The binder covers a patch of the ATP-dependent Lon protease from Verrucomicrobiota, possibly a single domain of it, where a face of strands meets neighbouring helices. Hydrophobic side chains fill the middle of the patch, and polar and charged ones line its edges. Every structure and every effect on binding described here is computed rather than measured.

Target sequence: MIVLDECYHFPGCFLPLFIFEDRYRRMLDHALRTDRMFCVGVSDGHDGVLPVVTAGLIRASVKNPDGTSQVMLYGVCRVRITGWEQLTPFRIAQVEPVLTQPAPIKTLRELKAQALELLPPPTDDSCASMMQLRTDLEDMDEPESVCDILAFHFVHNKSALRRLLEECCPRRRYEMLICELEKAQGC

Starting binder, 65 residues: MAAMVALYQELLDSVRGDPELRRHVRIFLNVMIEFGQTPGFDEEENRELAAELARMAEEFFPDDN

Folding the sequences together gives this model.
């Protein structure tokens, strides 16, 4: 686990990371030798870590001549930290899956449509990429994945990001997301 | 810049055989092209990266245009 301040990684999202600290270079080497997985933990402001994190899978890594690395981390799923197998030189957490609460699919699809209407409109220079982005999000069969993608990229309030990551009810998560997207539009 | 381009290229190569992840990568690339801000990059560097990502996306997803 790499522990950062106010960096919230979500399932279904790619997170580029620069790994330069010796302990995290060791963490990366360990992960690459084993399951290619590590989590991004969020500091609680003390010696602890917030209890819900996203399990990350290394999809790409580029090692520089000085031993630092660029990493692309994919979010697999939410996990809850239940204990620690190791604290030094880098943390190894014991985890359990966070189970998503059921919600009616029709309700989630309606909330998804509402959230997508709040995305910034295309500009003349960005019309093609914005149309493709909107089409890809519309075509995803899993509305929960869209919620997490939008939260990761378009929510900037850090306390809102924490609540969005911790929320197990996809309906409530979408409602929080929509509230944050409306605030960004000055609503 | 060269390290970031290499990172995105390795990412694209890693998902070539996975249709679901290809959609997730395309979403991510389009977000980074439109709104991406890489830590430590100034506004010009972010535009250069966005241009490279657009070129890479066009090569990797030729039917997206």
């Amino acid at each position: 686990m790499i522990v950062l301040d106010e960096c919230y990684h979500f399932p279904g999202c790619f997170l580029p990371l620069f790994i330069f600290e010796d302990r995290y270079r060791r963490m990366l080497d360990h992960a690459l030798r084993t399951d290619r997985m590590f989590c991004v933990g969020v500091s609680d402001g003390h010696d602890g870590v917030l209890p819900v994190v996203t399990a990350g899978l290394i999809r790409a890594s580029v090692k520089n001549p000085d031993g630092t690395s660029q990493v692309m981390l994919y979010g697999v799923c939410r996990v809850r930290i239940t204990g620690w197998e190791q604290l030094t030189p880098f943390r190894i957490a014991q985890v359990e899956p966070v189970l998503t609460q059921p919600a009616p699919i029709k309700t989630l699809r309606e909330l998804k449509a509402q959230a997508l209407e709040l995305l910034p409109p295309p500009t003349d220079d960005s019309c093609a990429s914005m149309m493709q982005l909107r089409t890809d999000l519309e075509d995803m069969d899993e509305p929960e994945s869209v919620c997490d993608i939008l939260a990761f990229h378009f929510v900037h309030n850090k306390s809102a990001l924490r609540r969005l990551l911790e929320e197990c009810c996809p309906r409530r998560r979408y409602e929080m997301l929509i509230c944050e997207l409306e605030k960004a539009q000055g609503c | 810049m060269a390290a970031m381009v290499a990172l995105y290229q390795e990412l694209l190569d890693s998902v070539r055989g996975d249709p679901e992840l290809r959609r997730h990568v395309r979403i991510f690339l389009n977000v980074m092209i439109e709104f991406g801000q890489t830590p430590g990059f100034d506004e010009e560097e972010n535009r250069e990266l966005a241009a490279e990502l657009a070129r890479m996306a066009e090569e990797f997803f030729p039917d997206d245009n």

The binder's first helix lies along the target's strands, around Arg59 to Val62 and Gln70 to Met72. Its second helix reaches from the target's Phe14 across to Leu133, Asp136 and His153. Replacements are always in the binder, and each mutant is built on and compared with the baseline, the best design so far.

Glu10Arg/Phe35Arg is predicted to be harmless, and the baseline stays. Arg10 keeps the hydrogen bond to the backbone of the target's Ser61 and leans on Val62 instead of Ala60. Arg35 retains the target's Phe154 but gives up Pro120 and Met130, so the aromatic ring seems dispensable in this pairing.

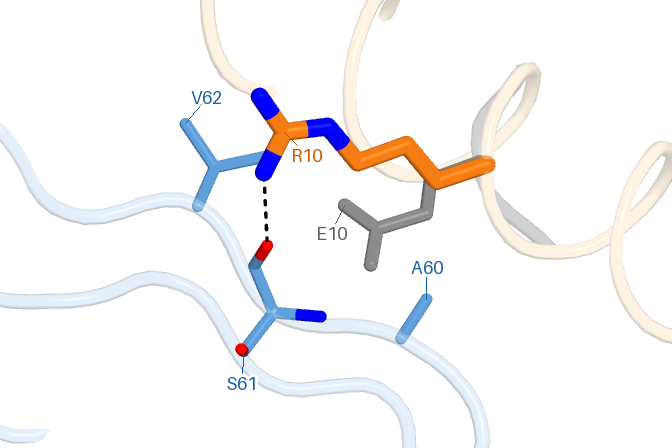
Glu10Arg beside the target's Ala60, Ser61 and Val62, with the old side chain gray, the new one orange and target residues blue. Throughout, dashed lines are the polar contacts of just the one model drawn; the text follows the consensus of the predictions, so the two can differ.

Met4Tyr/Leu11Met is likewise predicted to be tolerated, without displacing the baseline. Tyr4 adds a hydrogen bond to the target's Gln70. Met11 loses the target's Arg59 but still covers Phe14 and Met72, plausibly the more important job for a hydrophobic residue here.

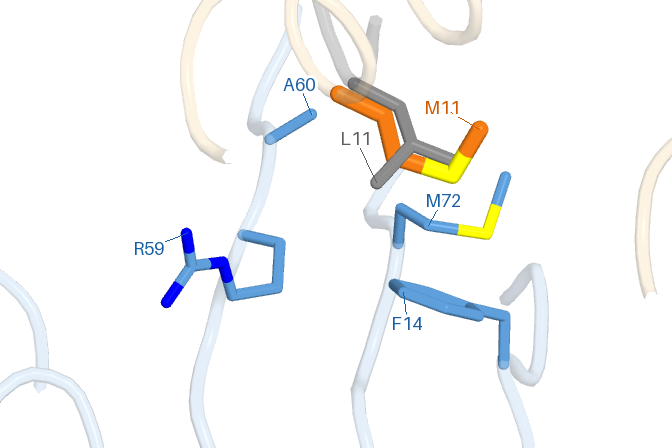
Leu11Met with the target's Phe14, Arg59, Ala60 and Met72.

Arg26Pro/Phe35Ile is far less likely to bind, by the model. Arg26 forms a salt bridge with the target's Asp136, whereas proline only grazes it, and the binder's Arg23 also loses its bridges to Asp136 and Asp139. Ile35 holds only the target's Phe154, as the tolerated arginine did. Suspicion therefore falls on the proline, which removes a charge and may distort the second helix.

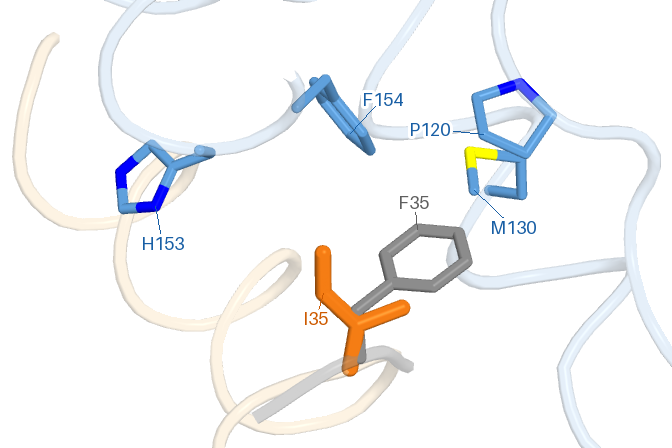
Phe35Ile with the target's Pro120, Met130, His153 and Phe154.

Glu34Ala/Ala57Lys is predicted to be helpful and becomes the baseline. Alanine gives up the glutamate's hydrogen bonds to the target's Ser126 and Ser129. Lys57 reaches from the third helix to bond with the target's Gln132, where Ala57 had no lasting contact, and the binder's Asn30 gains hydrogen bonds to Ser129 and Gln132. This polar network may outweigh the loss, though neither replacement is tested alone.

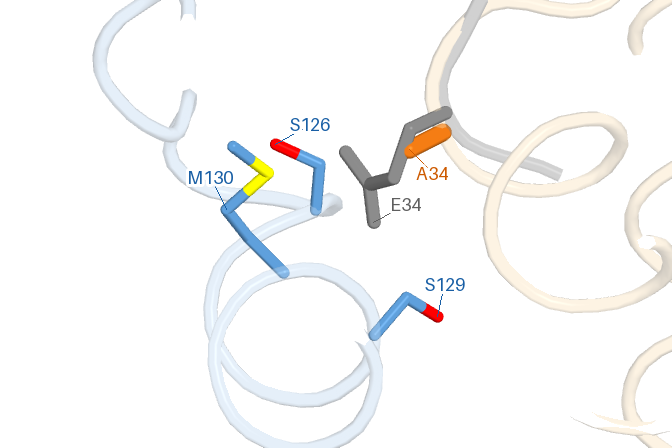
Glu34Ala facing the target's Ser126, Ser129 and Met130.

The model finds Arg23Gln/Ile27Val/Asp64Arg less likely to bind. Neutral Gln23 rests on the target's Met140 and forms no salt bridge with Asp136. The shorter Val27 picks up Met140 but no longer reaches the target's Ile149, and the binder's Asn30 loses its new hydrogen bonds. Position 64 has no lasting contact either way, so lost charge pairing and shallower packing are the likelier causes.

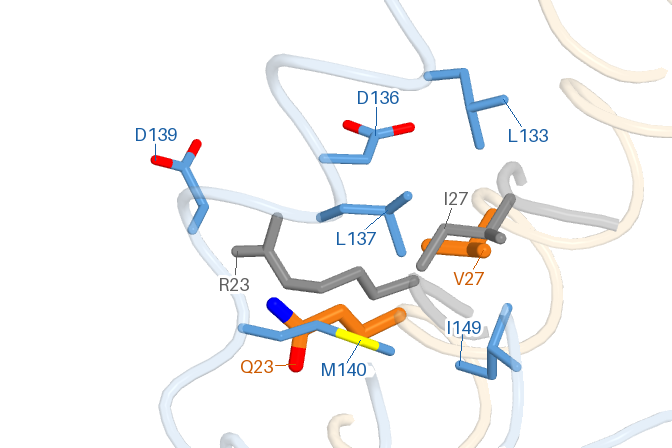
Ile27Val and Arg23Gln among the target's Leu133, Asp136, Leu137, Asp139, Met140 and Ile149.

Arg23Lys/Arg26Leu is predicted to be harmful. Lys23 keeps its charge but finds no stable partner, and Leu26 can only lie against the target's Asp136. With both salt bridges gone, that carboxylate is probably poorly compensated, even though the binder's Asn30 turns to bond with it.

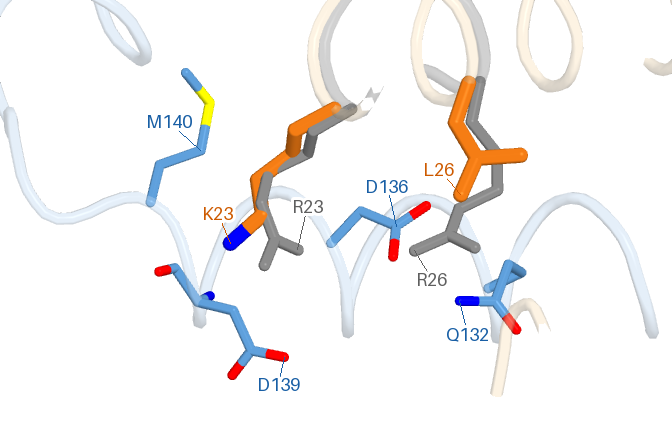
Arg23Lys and Arg26Leu near the target's Gln132, Asp136, Asp139 and Met140.

For Glu10Ile/Val31Ser, the prediction is damaging. Ile10 still touches the target's Ala60, but its side chain cannot hydrogen-bond to the Ser61 backbone. Ser31 bonds to the target's His153 while abandoning Leu133, and the binder's Phe28 slips off His153. A small hydroxyl may be a poor substitute for valine's hydrophobic cover.

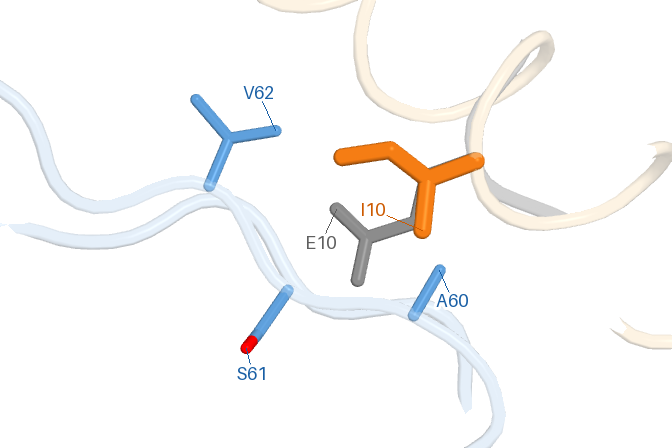
Glu10Ile against the target's Ala60, Ser61 and Val62.

Glu10Pro/His24Phe is also less likely to bind, by the model. Phe24 extends the histidine's contacts with the target's Gly12 and Met140 to Ser145 and Ile149. Pro10, however, loses the bond to the target's Ser61, and the binder's Met4, Ala6 and Leu7 all shed contacts. Proline may unsettle the first helix, masking whatever the phenylalanine offers.

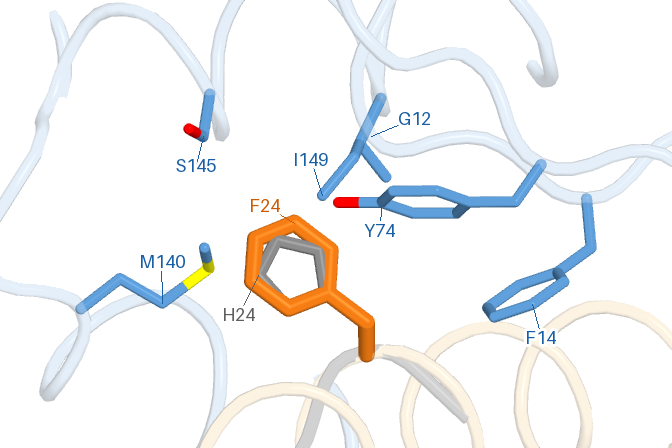
His24Phe with the target's Gly12, Phe14, Tyr74, Met140, Ser145 and Ile149.

Glu10Gln/Arg26Lys is predicted to be harmless, leaving the baseline in place. Gln10 preserves the bond to the target's Ser61 backbone, and Lys26 preserves the salt bridge to Asp136. Position 10 thus appears to accept long polar side chains whatever their charge.

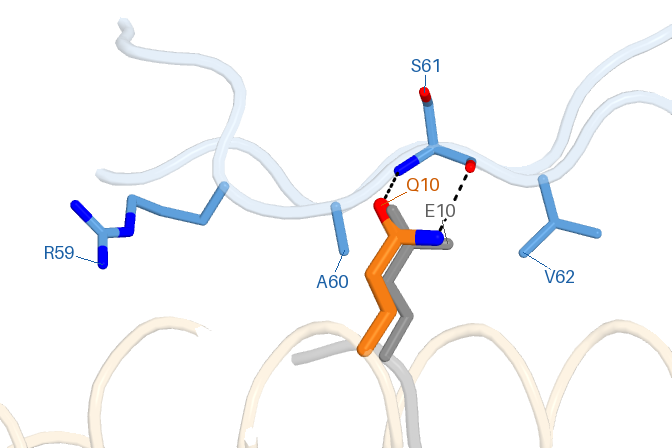
Glu10Gln alongside the target's Arg59, Ala60, Ser61 and Val62.

Ser14Tyr/Phe28Leu comes out as harmful in the prediction. The binder's Ser14 bonds to both the backbone and side chain of the target's Arg59, while tyrosine keeps only the side-chain link. Leu28 stays on the target's Phe14 and Met72 but falls short of His153. Either extra bulk at the edge or lost bulk in the centre could be responsible.

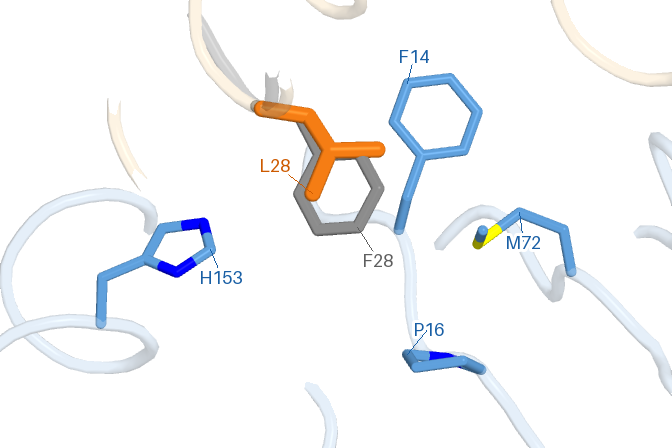
Phe28Leu with the target's Phe14, Pro16, Met72 and His153.

Ala3Glu/Met4Leu/Ala6Glu is predicted to be advantageous, and all three replacements enter the baseline. The contacts do not explain the gain. Glu3 only brushes the target's Val62, Asn64 and Gln70, as alanine did, Leu4 makes less contact with Gln70, and Glu6 stays on Val62. The binder's Glu10 even loses its bond to the target's Ser61. Glutamates near a helix's amino terminus often stabilize it, which might contribute.

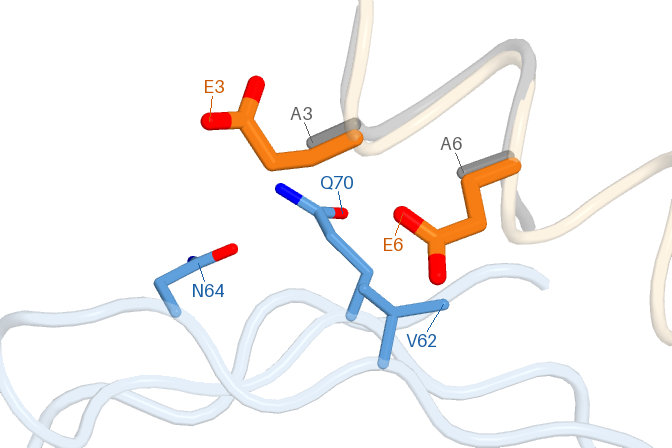
Ala3Glu and Ala6Glu near the target's Val62, Asn64 and Gln70.

With Val15Gln/Ala34His, the model predicts severe damage. Gln15 loses valine's faint contact with the target's Arg59, and the binder's Ser14 loses a hydrogen bond to that arginine. His34 presses on the target's Ser126 and Ser129 and bonds to the latter, while the binder's Asn30 stops packing there. These modest shifts do not account well for so large a drop.

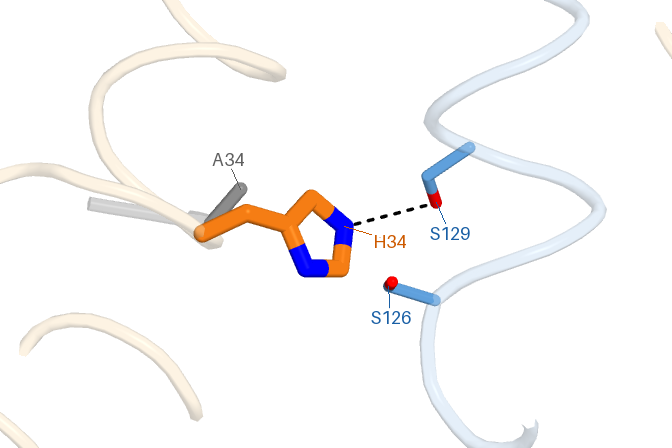
Ala34His beside the target's Ser126 and Ser129.

Val15Gln/Leu21Tyr is predicted to be harmful. Gln15 again has no lasting target contact. Tyr21 keeps leucine's contact with the target's Tyr74, adds Phe14 and bonds to Arg59, but the binder's Ser14 loses hydrogen bonds to that same arginine. Both mutants carrying Gln15 decline, suggesting, without proving, that valine helps support this corner of the binder.

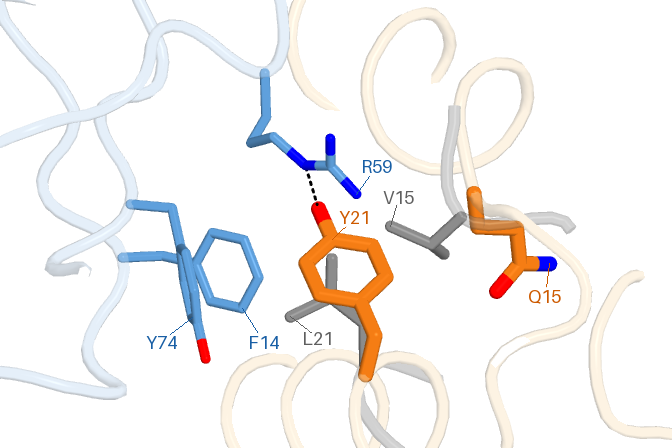
Leu21Tyr and Val15Gln with the target's Phe14, Arg59 and Tyr74.

By the model, Leu7Phe/Phe35Lys is less likely to bind. The binder's Leu7 nestles among the target's Ala60, Ser61, Val62, Gln70, Val71 and Met72, and phenylalanine keeps all but Ser61. Lys35 trades hydrophobic packing for a bond to the backbone of the target's His153. Since arginine was tolerated at 35, an oversized ring at 7 is a plausible cause, though the effects are not separated.

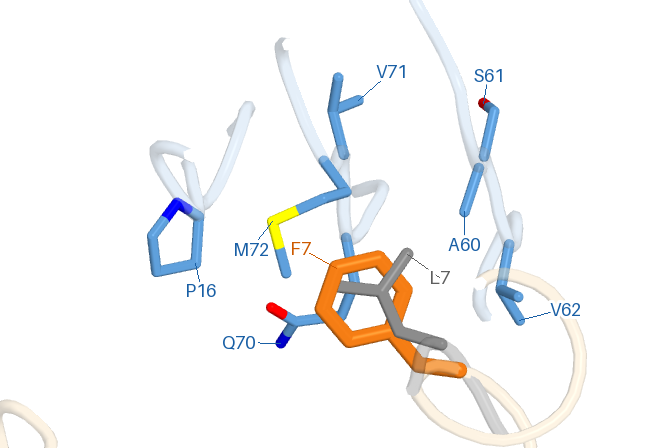
Leu7Phe among the target's Pro16, Ala60, Ser61, Val62, Gln70, Val71 and Met72.

Glu3Asp/Ala34Pro is predicted to be helpful and becomes the baseline. The shorter Asp3 hydrogen-bonds to the target's Asn64 and Gln70, which glutamate only skimmed, and the binder's Leu4 settles onto Gln70. Pro34 packs against the target's Ser126 and Ser129 more fully than alanine. It sits in a loop, where its rigidity may be useful. Either replacement could supply the gain.

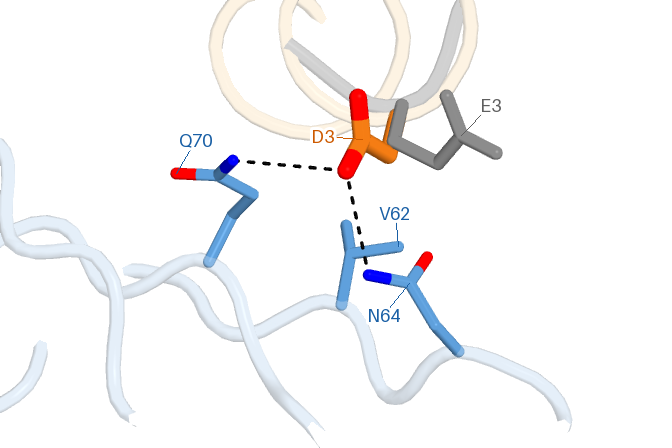
Glu3Asp with the target's Val62, Asn64 and Gln70.

Leu7Gly/Arg26Lys/Asn30Tyr is predicted to be highly damaging. The model cannot place this mutant reliably, so its contacts are unknown. Glycine removes the side chain that lay across the target's strands, and tyrosine puts a bulky ring where Asn30 bonded to the target's Gln132. Lys26 was tolerated earlier, making the other two more suspect.

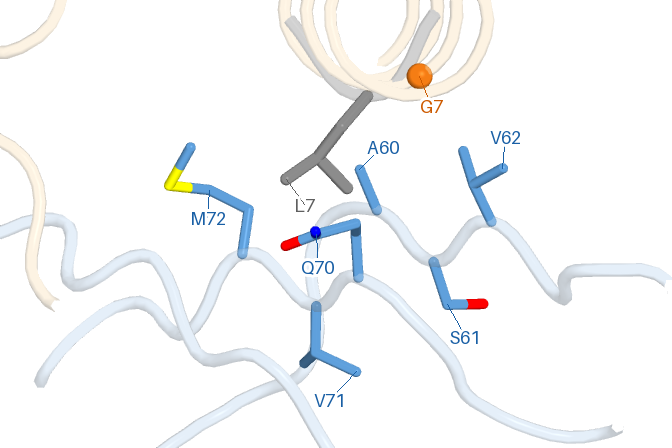
Leu7Gly, laid onto the earlier design's pose, with the target's Ala60, Ser61, Val62, Gln70, Val71 and Met72.

The best design carries Ala3Asp/Met4Leu/Ala6Glu/Glu34Pro/Ala57Lys relative to the start. By the model it is far more likely to bind than the starting binder, and its interface is predicted with confidence.

Final sequence: MADLVELYQELLDSVRGDPELRRHVRIFLNVMIPFGQTPGFDEEENRELAAELARMKEEFFPDDN

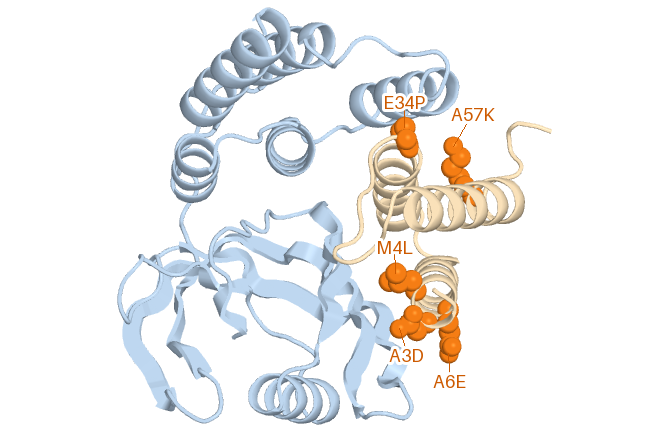
The final complex, with the target pale blue, the binder pale orange and side chains that differ from the start as orange spheres.

For this target, the predictions favor a hydrophobic centre on the binder: leucine at 7 and leucine or methionine at 11 over the strands, with Ile27, Phe28 and Val31 covering the target's Leu133, Ile149 and His153. They favor arginine at binder position 23 and arginine or lysine at 26, facing the target's Asp136. At the rim, the preferred binder has Asp3 for the target's Asn64 and Gln70, a long polar residue at 10, Ser14 for the target's Arg59, Asn30 and Lys57 for its Gln132, and a compact proline or alanine at 34.

The predictions argue against proline within the contacting helices, shrinking the central hydrophobic residues, enlarging Leu7, removing the charges facing the target's Asp136, and glutamine at binder position 15. Because every mutant combines replacements, these preferences for single positions remain inferences.